# Substitutions in a minibinder against a DUF5666 domain-containing protein

The target is a DUF5666 domain-containing protein from Verrucomicrobiota.

Target sequence: MKRSFITSLILAATTSLLLAHGGVELGPNKGRIVEFSKNETMHGEVTVKGDKFHIALLDKDMKPVAVEAQSLVALTGDRDKPTKLTVEKDAKGFILPVIKSGDMLILQYKNSPDAKAIVARLEYDTSTCEKCSKMEWLCECKSE

Starting minibinder sequence: QDPILMILKQSIQTLYEDEMEARRELAQSGDGRRREELRMAIRGTQREMQVLREYKEAHQRNNQ

This is the structural model for those sequences.
Amino acid sequence: MKRSFITSLILAATTSLLLAHGGVELGPNKGRIVEFSKNETMHGEVTVKGDKFHIALLDKDMKPVAVEAQSLVALTGDRDKPTKLTVEKDAKGFILPVIKSGDMLILQYKNSPDAKAIVARLEYDTSTCEKCSKMEWLCECKSE
Amino acid sequence: QDPILMILKQSIQTLYEDEMEARRELAQSGDGRRREELRMAIRGTQREMQVLREYKEAHQRNNQ
Repeated sequence: MKRSFITSLILAATTSLLLAHGGVELGPNKGRIVEFSKNETMHGEVTVKGDKFHIALLDKDMKPVAVEAQSLVALTGDRDKPTKLTVEKDAKGFILPVIKSGDMLILQYKNSPDAKAIVARLEYDTSTCEKCSKMEWLCECKSE
Repeated sequence: QDPILMILKQSIQTLYEDEMEARRELAQSGDGRRREELRMAIRGTQREMQVLREYKEAHQRNNQ
């Protein structure tokens, strides 16, 4: 299912209501894309550098957005014990600790202090995909 | 105050509101393709809410 239908549809936000699982999408820096809007006007690109996740903001054209008033809250953990991560912010994005492989990253994003929160999550699986040899959390192979 | 519980409750509430918006559009839509997209979105949102509810329940058990 394509998510980037900006034109010709009467309601441009129709793709923002699709929560069905597609495959993993990678951004311009080969990071995992997460959706930070309901209408594909804001995305996060999650990359790993050392022991930190870096989450850059990308606009509808996948161009970087400077982080100013936007906020991010992050939880992680297996289903036995969720914990809150410390999130640091600079103009290039959000920085938070890398989590344990197999755990969930749960994100609450706000475009401004008054904005409605957007929920995103990813499962961080660093095992190797047999088909493409990438880590599973970055694997673009479609499930059958 | 319990910030983890608050985040989980707020996230579940946000997803509930998204589901209700999709259900309102479904009630007004006559286009068969759009209707099916909305049903899939509703089911996906419900699955996401269930995951977060499980995290919330686990957190509450751990903080007895």

All structures and effects on binding described here are computed predictions, not measurements.

## Asp18 to Tyr

In the first helix of the starting binder, Asp18 forms salt bridges with target Lys38 and Lys116. Replacing it with Tyr is predicted to weaken binding, and the starting design is retained. The tyrosine only grazes target Leu17, which is probably a poor exchange for a negative charge shared between two lysines.

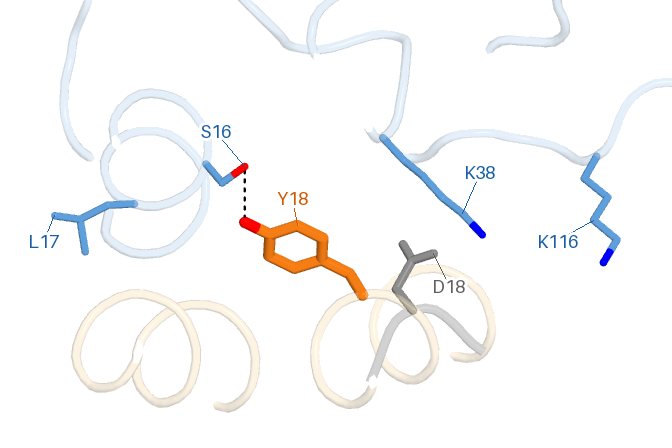
Binder Asp18 to Tyr, with the old side chain in gray, the new one in orange, and target Ser16, Leu17, Lys38 and Lys116 in blue. These views use one predicted model apiece and draw its polar contacts as dashes; only those that persist from model to model count as bonds in the text.

## Leu52 to Ala

This mutant shortens Leu52, which rests against target Ile106 from the binder's second helix, to Ala. The substitution is predicted to destabilize the complex and is set aside. Alanine makes no lasting contact with the target, suggesting that a methyl group is too short to reach this hydrophobic surface.

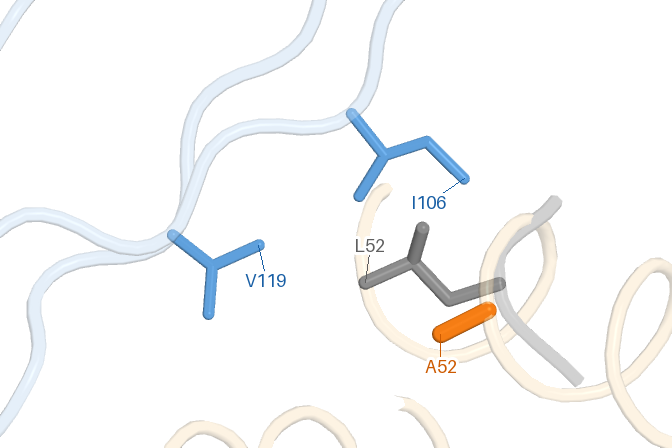
Binder Leu52 to Ala, shown with target Ile106 and Val119.

## Ile4 to Leu

Binder Ile4, which lies against target Leu75, Pro82 and Thr83 early in the first helix, becomes Leu. The exchange is predicted to be harmful, so Ile4 stays. The mutant cannot be placed reliably on the target, and its contacts therefore offer no explanation. The two side chains are isomers, so a difference in branching may matter, although this remains uncertain.

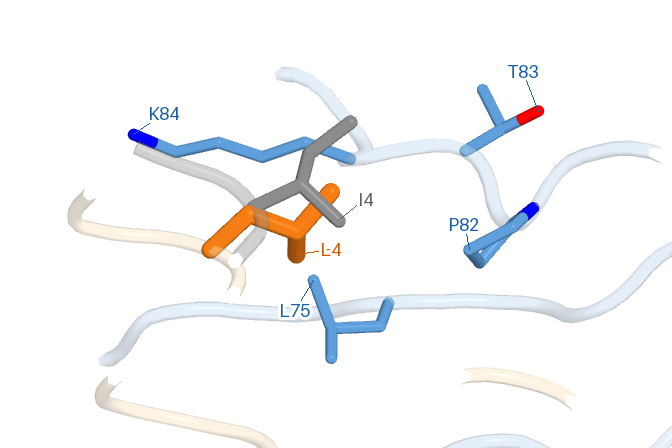
Binder Ile4 to Leu, with target Leu75, Pro82, Thr83 and Lys84.

## Leu38 to Val

Valine replaces Leu38, a residue of the binder's second helix that only brushes target Leu17. The substitution is predicted to be tolerated, without benefit, and is not carried forward. Val38 has no persistent target contact, and the original one was probably too marginal to be missed.

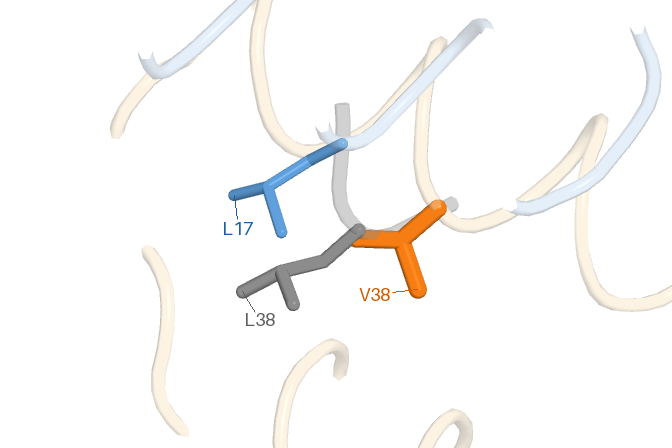
Binder Leu38 to Val, shown with target Leu17.

## Ala41 to Met

One helical turn further on, binder Ala41 touches target Leu17 and is enlarged to Met. Predicted binding is essentially unchanged, and alanine is kept. Methionine finds no stable partner, while binder Glu48 loses its packing against target Arg121. Neither lost contact appears to count for much here.

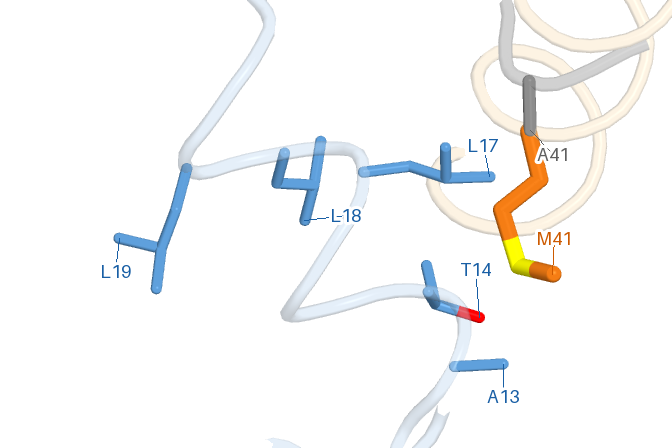
Binder Ala41 to Met, with target Ala13, Thr14, Leu17, Leu18 and Leu19.

## Thr14 to Ile

Binder Thr14, in the first helix, sits against target Val119 and is changed to Ile. This substitution is predicted to stabilize the complex, and the mutant becomes the best design so far. Ile14 covers target Ala117 as well as Val119, and the backbone of binder Ile7 gains a hydrogen bond to target Gln108. Isoleucine keeps the branched shape of threonine but has an ethyl group in place of the hydroxyl, which likely suits these nonpolar neighbors better.

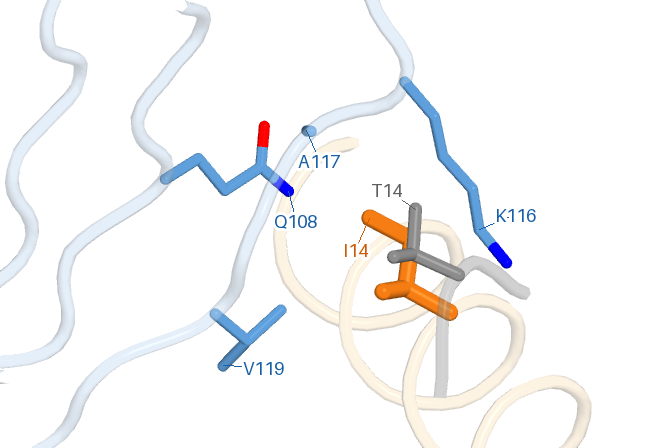
Binder Thr14 to Ile, with target Gln108, Lys116, Ala117 and Val119.

## Gly30 to Gln

In the design carrying Ile14, Gln replaces Gly30, a binder loop residue with no regular target contact. The change is predicted to be harmless but offers no gain, and it is not adopted. Glutamine also leaves the target untouched, presumably because the loop is too distant.

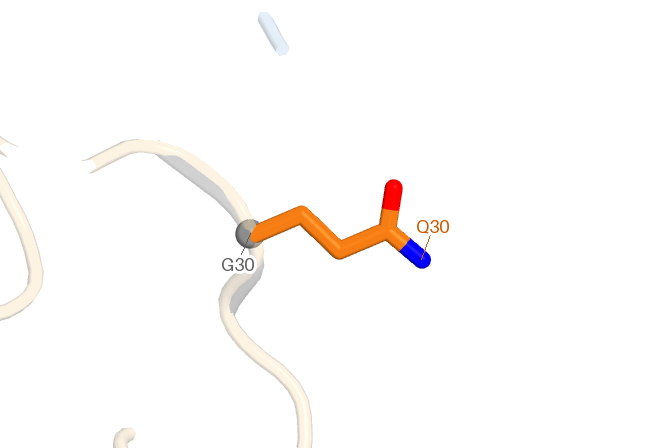
Binder Gly30 to Gln, with the earlier binder superposed on the new pose and no target residue near enough to draw.

## Val51 to Ile

Val51, in the binder's second helix, contacts target Met104 and Arg121 in the best design so far. Its substitution with Ile is predicted to strengthen binding, and Ile51 is carried forward alongside Ile14. The partners remain the same, so the contacts alone do not explain the gain. The extra carbon may fit more closely against the methionine and the aliphatic stem of the arginine.

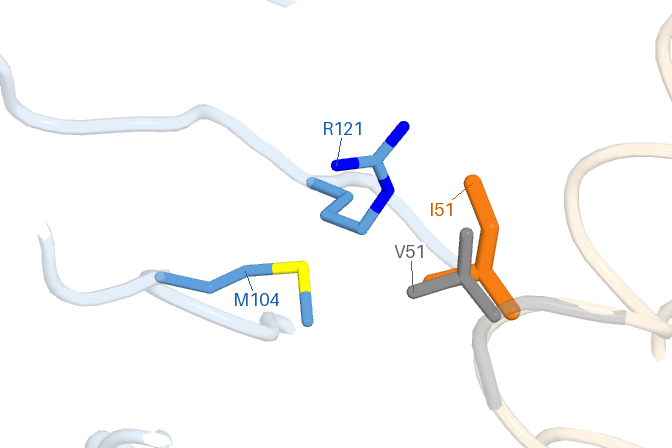
Binder Val51 to Ile, shown with target Met104 and Arg121.

## Ser11 to Val

This mutant places Val at binder Ser11, a first-helix residue that hydrogen bonds to target Gln108 and touches Val119. The predicted effect is damaging, and serine is retained. Valine lies against target Ile106, Gln108 and Val119, but cannot form the side-chain hydrogen bond, and the binder shifts. Although binder Ile14 now reaches target Gln108, the backbone of binder Ile7 no longer bonds to it. Binder Glu54 also loses a salt bridge to target Arg79, and binder Tyr55 parts from target Asp78. The small polar serine may thus help to seat both helices.

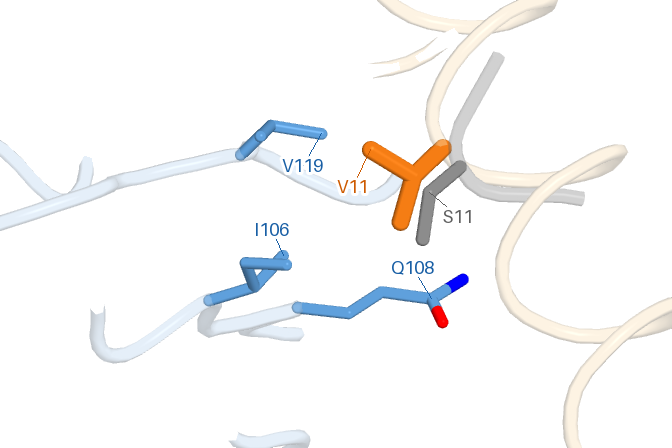
Binder Ser11 to Val, with target Ile106, Gln108 and Val119.

## Gln10 to Phe

The adjacent binder residue, Gln10, makes only glancing contact with target Gln108 and is replaced with Phe. This substitution is predicted to destabilize the complex severely and is discarded. No dependable bound arrangement emerges, which leaves the cause unresolved. One possibility is that a rigid aromatic ring cannot be accommodated beside the hydrogen bonds of target Gln108.

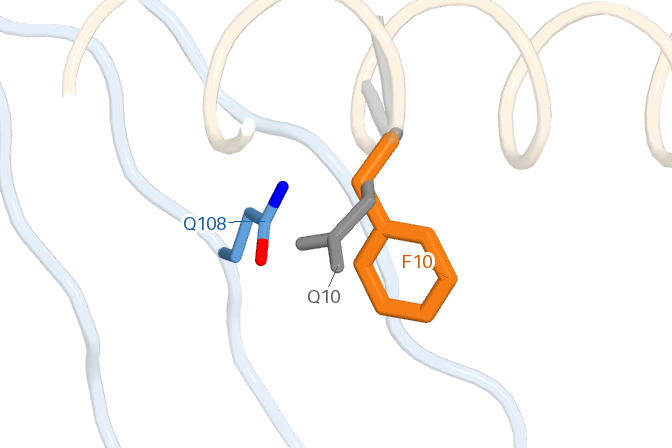
Binder Gln10 to Phe beside target Gln108, with the mutant superposed on the pose of the earlier design.

## Glu36 to Arg

Changing Glu36 to Arg reverses the charge of a second-helix binder residue that has no sustained target contact. The reversal is predicted to be neutral, leaving the best design so far as it is. Arginine likewise finds no partner, so charge at this position seems to matter little.

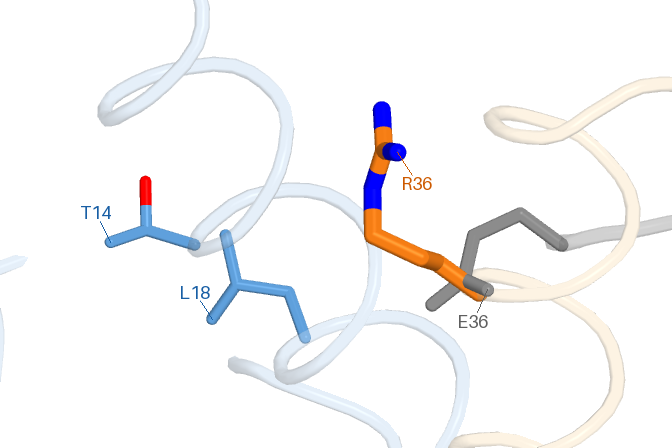
Binder Glu36 to Arg, shown with target Thr14 and Leu18.

## Glu21 to Asp

Binder Glu21, which forms a salt bridge from the first helix to target Lys38, is shortened to Asp. The substitution is predicted to be tolerated, with no advantage, and Glu21 remains. Aspartate preserves the bridge, probably because the flexible lysine can adjust to either acid.

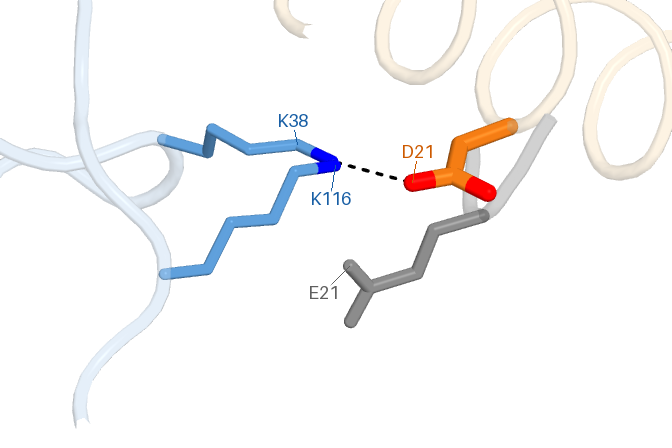
Binder Glu21 to Asp, with target Lys38 and Lys116.

## Leu8 to Phe

In the binder's first helix, Leu8 leans on target Leu75. Introducing Phe here is predicted to be advantageous, and it joins Ile14 and Ile51 in the best design so far. The ring reaches both Leu75 and Pro82 of the target. Elsewhere, binder Asn62 gains a hydrogen bond to the backbone of target Arg79, while binder Tyr55 loses one to the backbone of target Gly77. Broader coverage of the nonpolar patch is the likely benefit, as aromatic rings often pack well against proline.

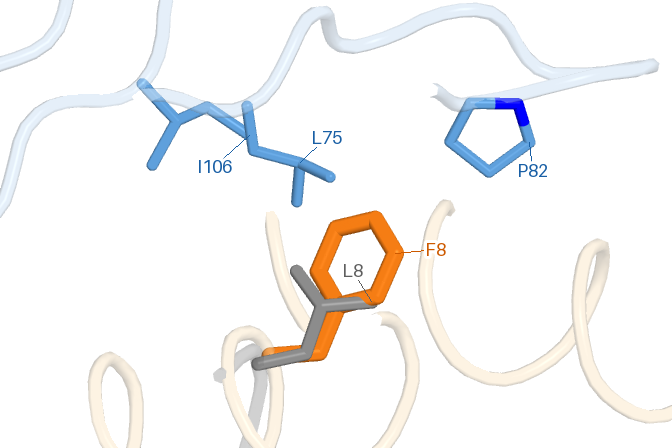
Binder Leu8 to Phe, with target Leu75, Pro82 and Ile106.

## Glu48 to Leu

Leucine replaces binder Glu48, the second-helix residue that forms a salt bridge with target Arg121. Binding is predicted to weaken, so the glutamate is kept. Leu48 touches the arginine but cannot pair with its charge, and the binder moves. Binder Tyr55 recovers its hydrogen bond to target Gly77, but binder Ile4 and Ile51 lose contact with target Lys84 and Arg121, respectively. The salt bridge appears to provide an anchor that nonpolar contact does not replace.

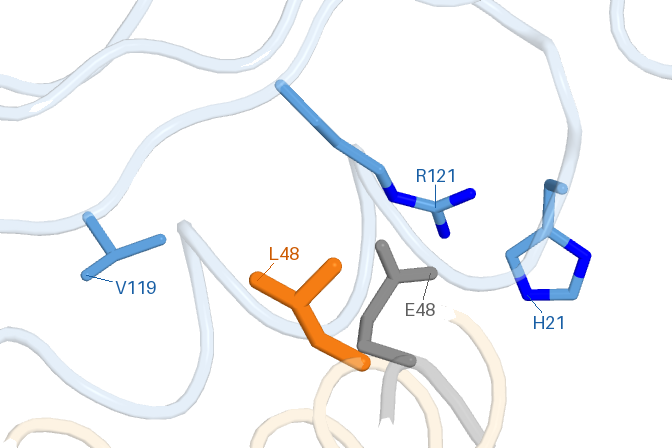
Binder Glu48 to Leu, with target His21, Val119 and Arg121.

## Ile7 to Asn

Binder Ile7 nestles against target Val73, Leu75 and Lys84, and its backbone hydrogen bonds to target Gln108. Substituting Asn at this first-helix position is predicted to be harmful, and the mutant is dropped. Of those contacts, only the one with Leu75 survives. A polar amide is probably ill suited to a largely hydrophobic site that offers little compensation for the water it must shed.

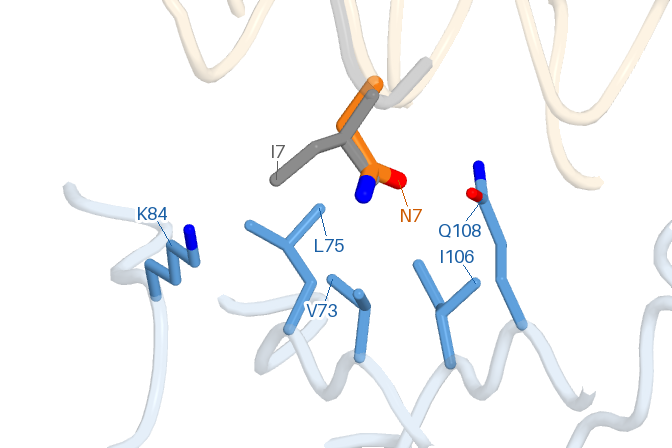
Binder Ile7 to Asn, with target Val73, Leu75, Lys84, Ile106 and Gln108.

## Phe8 to Ala

Binder Phe8, which spans target Leu75 and Pro82, is changed to Ala. The substitution is predicted to destabilize the complex, and Phe8 is retained. Alanine has no consistent target contact, and binder Ile4 also loses its hold on target Leu75 and Lys84. In the second helix, binder Tyr55 leaves target Arg79, touching target Ile106 and hydrogen bonding to the backbone of target Thr76, while binder Ala58 meets Arg79. These new contacts apparently do not compensate. The predicted order at position 8, with Phe ahead of both Leu and Ala, is consistent with a preference for a large nonpolar surface.

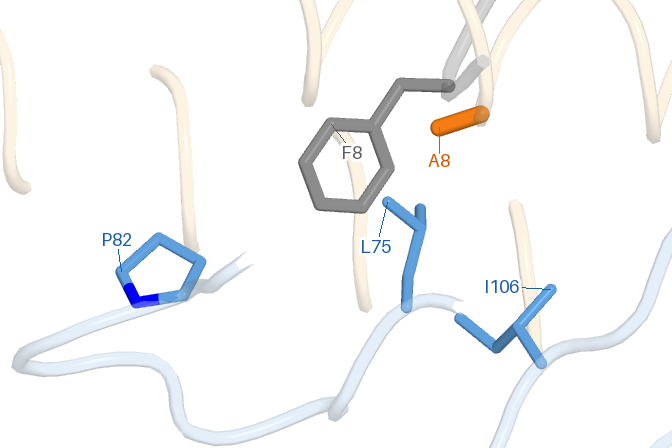
Binder Phe8 to Ala, with target Leu75, Pro82 and Ile106.

## The final design

The best design overall combines Thr14 to Ile, Val51 to Ile and Leu8 to Phe. Together they are predicted to strengthen binding greatly relative to the start, and the interface is modeled with confidence.

Final sequence: QDPILMIFKQSIQILYEDEMEARRELAQSGDGRRREELRMAIRGTQREMQILREYKEAHQRNNQ

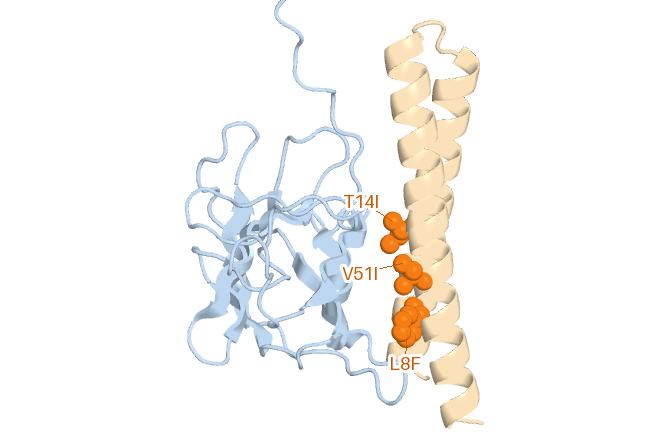
The whole final complex, with the target in pale blue, the binder in pale orange, and the substituted side chains Phe8, Ile14 and Ile51 as orange spheres.

## What the predictions favor against this target

The predictions favor well-fitted hydrophobic side chains over the target's strands and adjoining loops. In the binder's first helix, Ile4, Ile7 and an aromatic Phe8 surround target Leu75, while Ile14 and Leu15 cover target Val119. In the second, Ile51 meets target Met104 and Arg121, and Leu52 reaches target Ile106. Binder Glu54, Tyr55, His59 and Asn62 engage the target segment from Gly77 to Pro82, although their preferences, like that of binder Leu15, are untested.

Polar partners are favored where the target presents polar groups: a small hydrogen-bonding Ser11 for target Gln108, an acidic Asp18 for target Lys38 and Lys116, and an acidic Glu48 for target Arg121. Either Glu or Asp serves at binder position 21, and the substitutions tried at positions 30, 36, 38 and 41 make little predicted difference.

On the binder, the predictions argue against trading Ser11, Asp18 or Glu48 for more hydrophobic residues, truncating positions 8 or 52, making position 7 polar, exchanging Ile4 for Leu and, most strongly, placing Phe at position 10.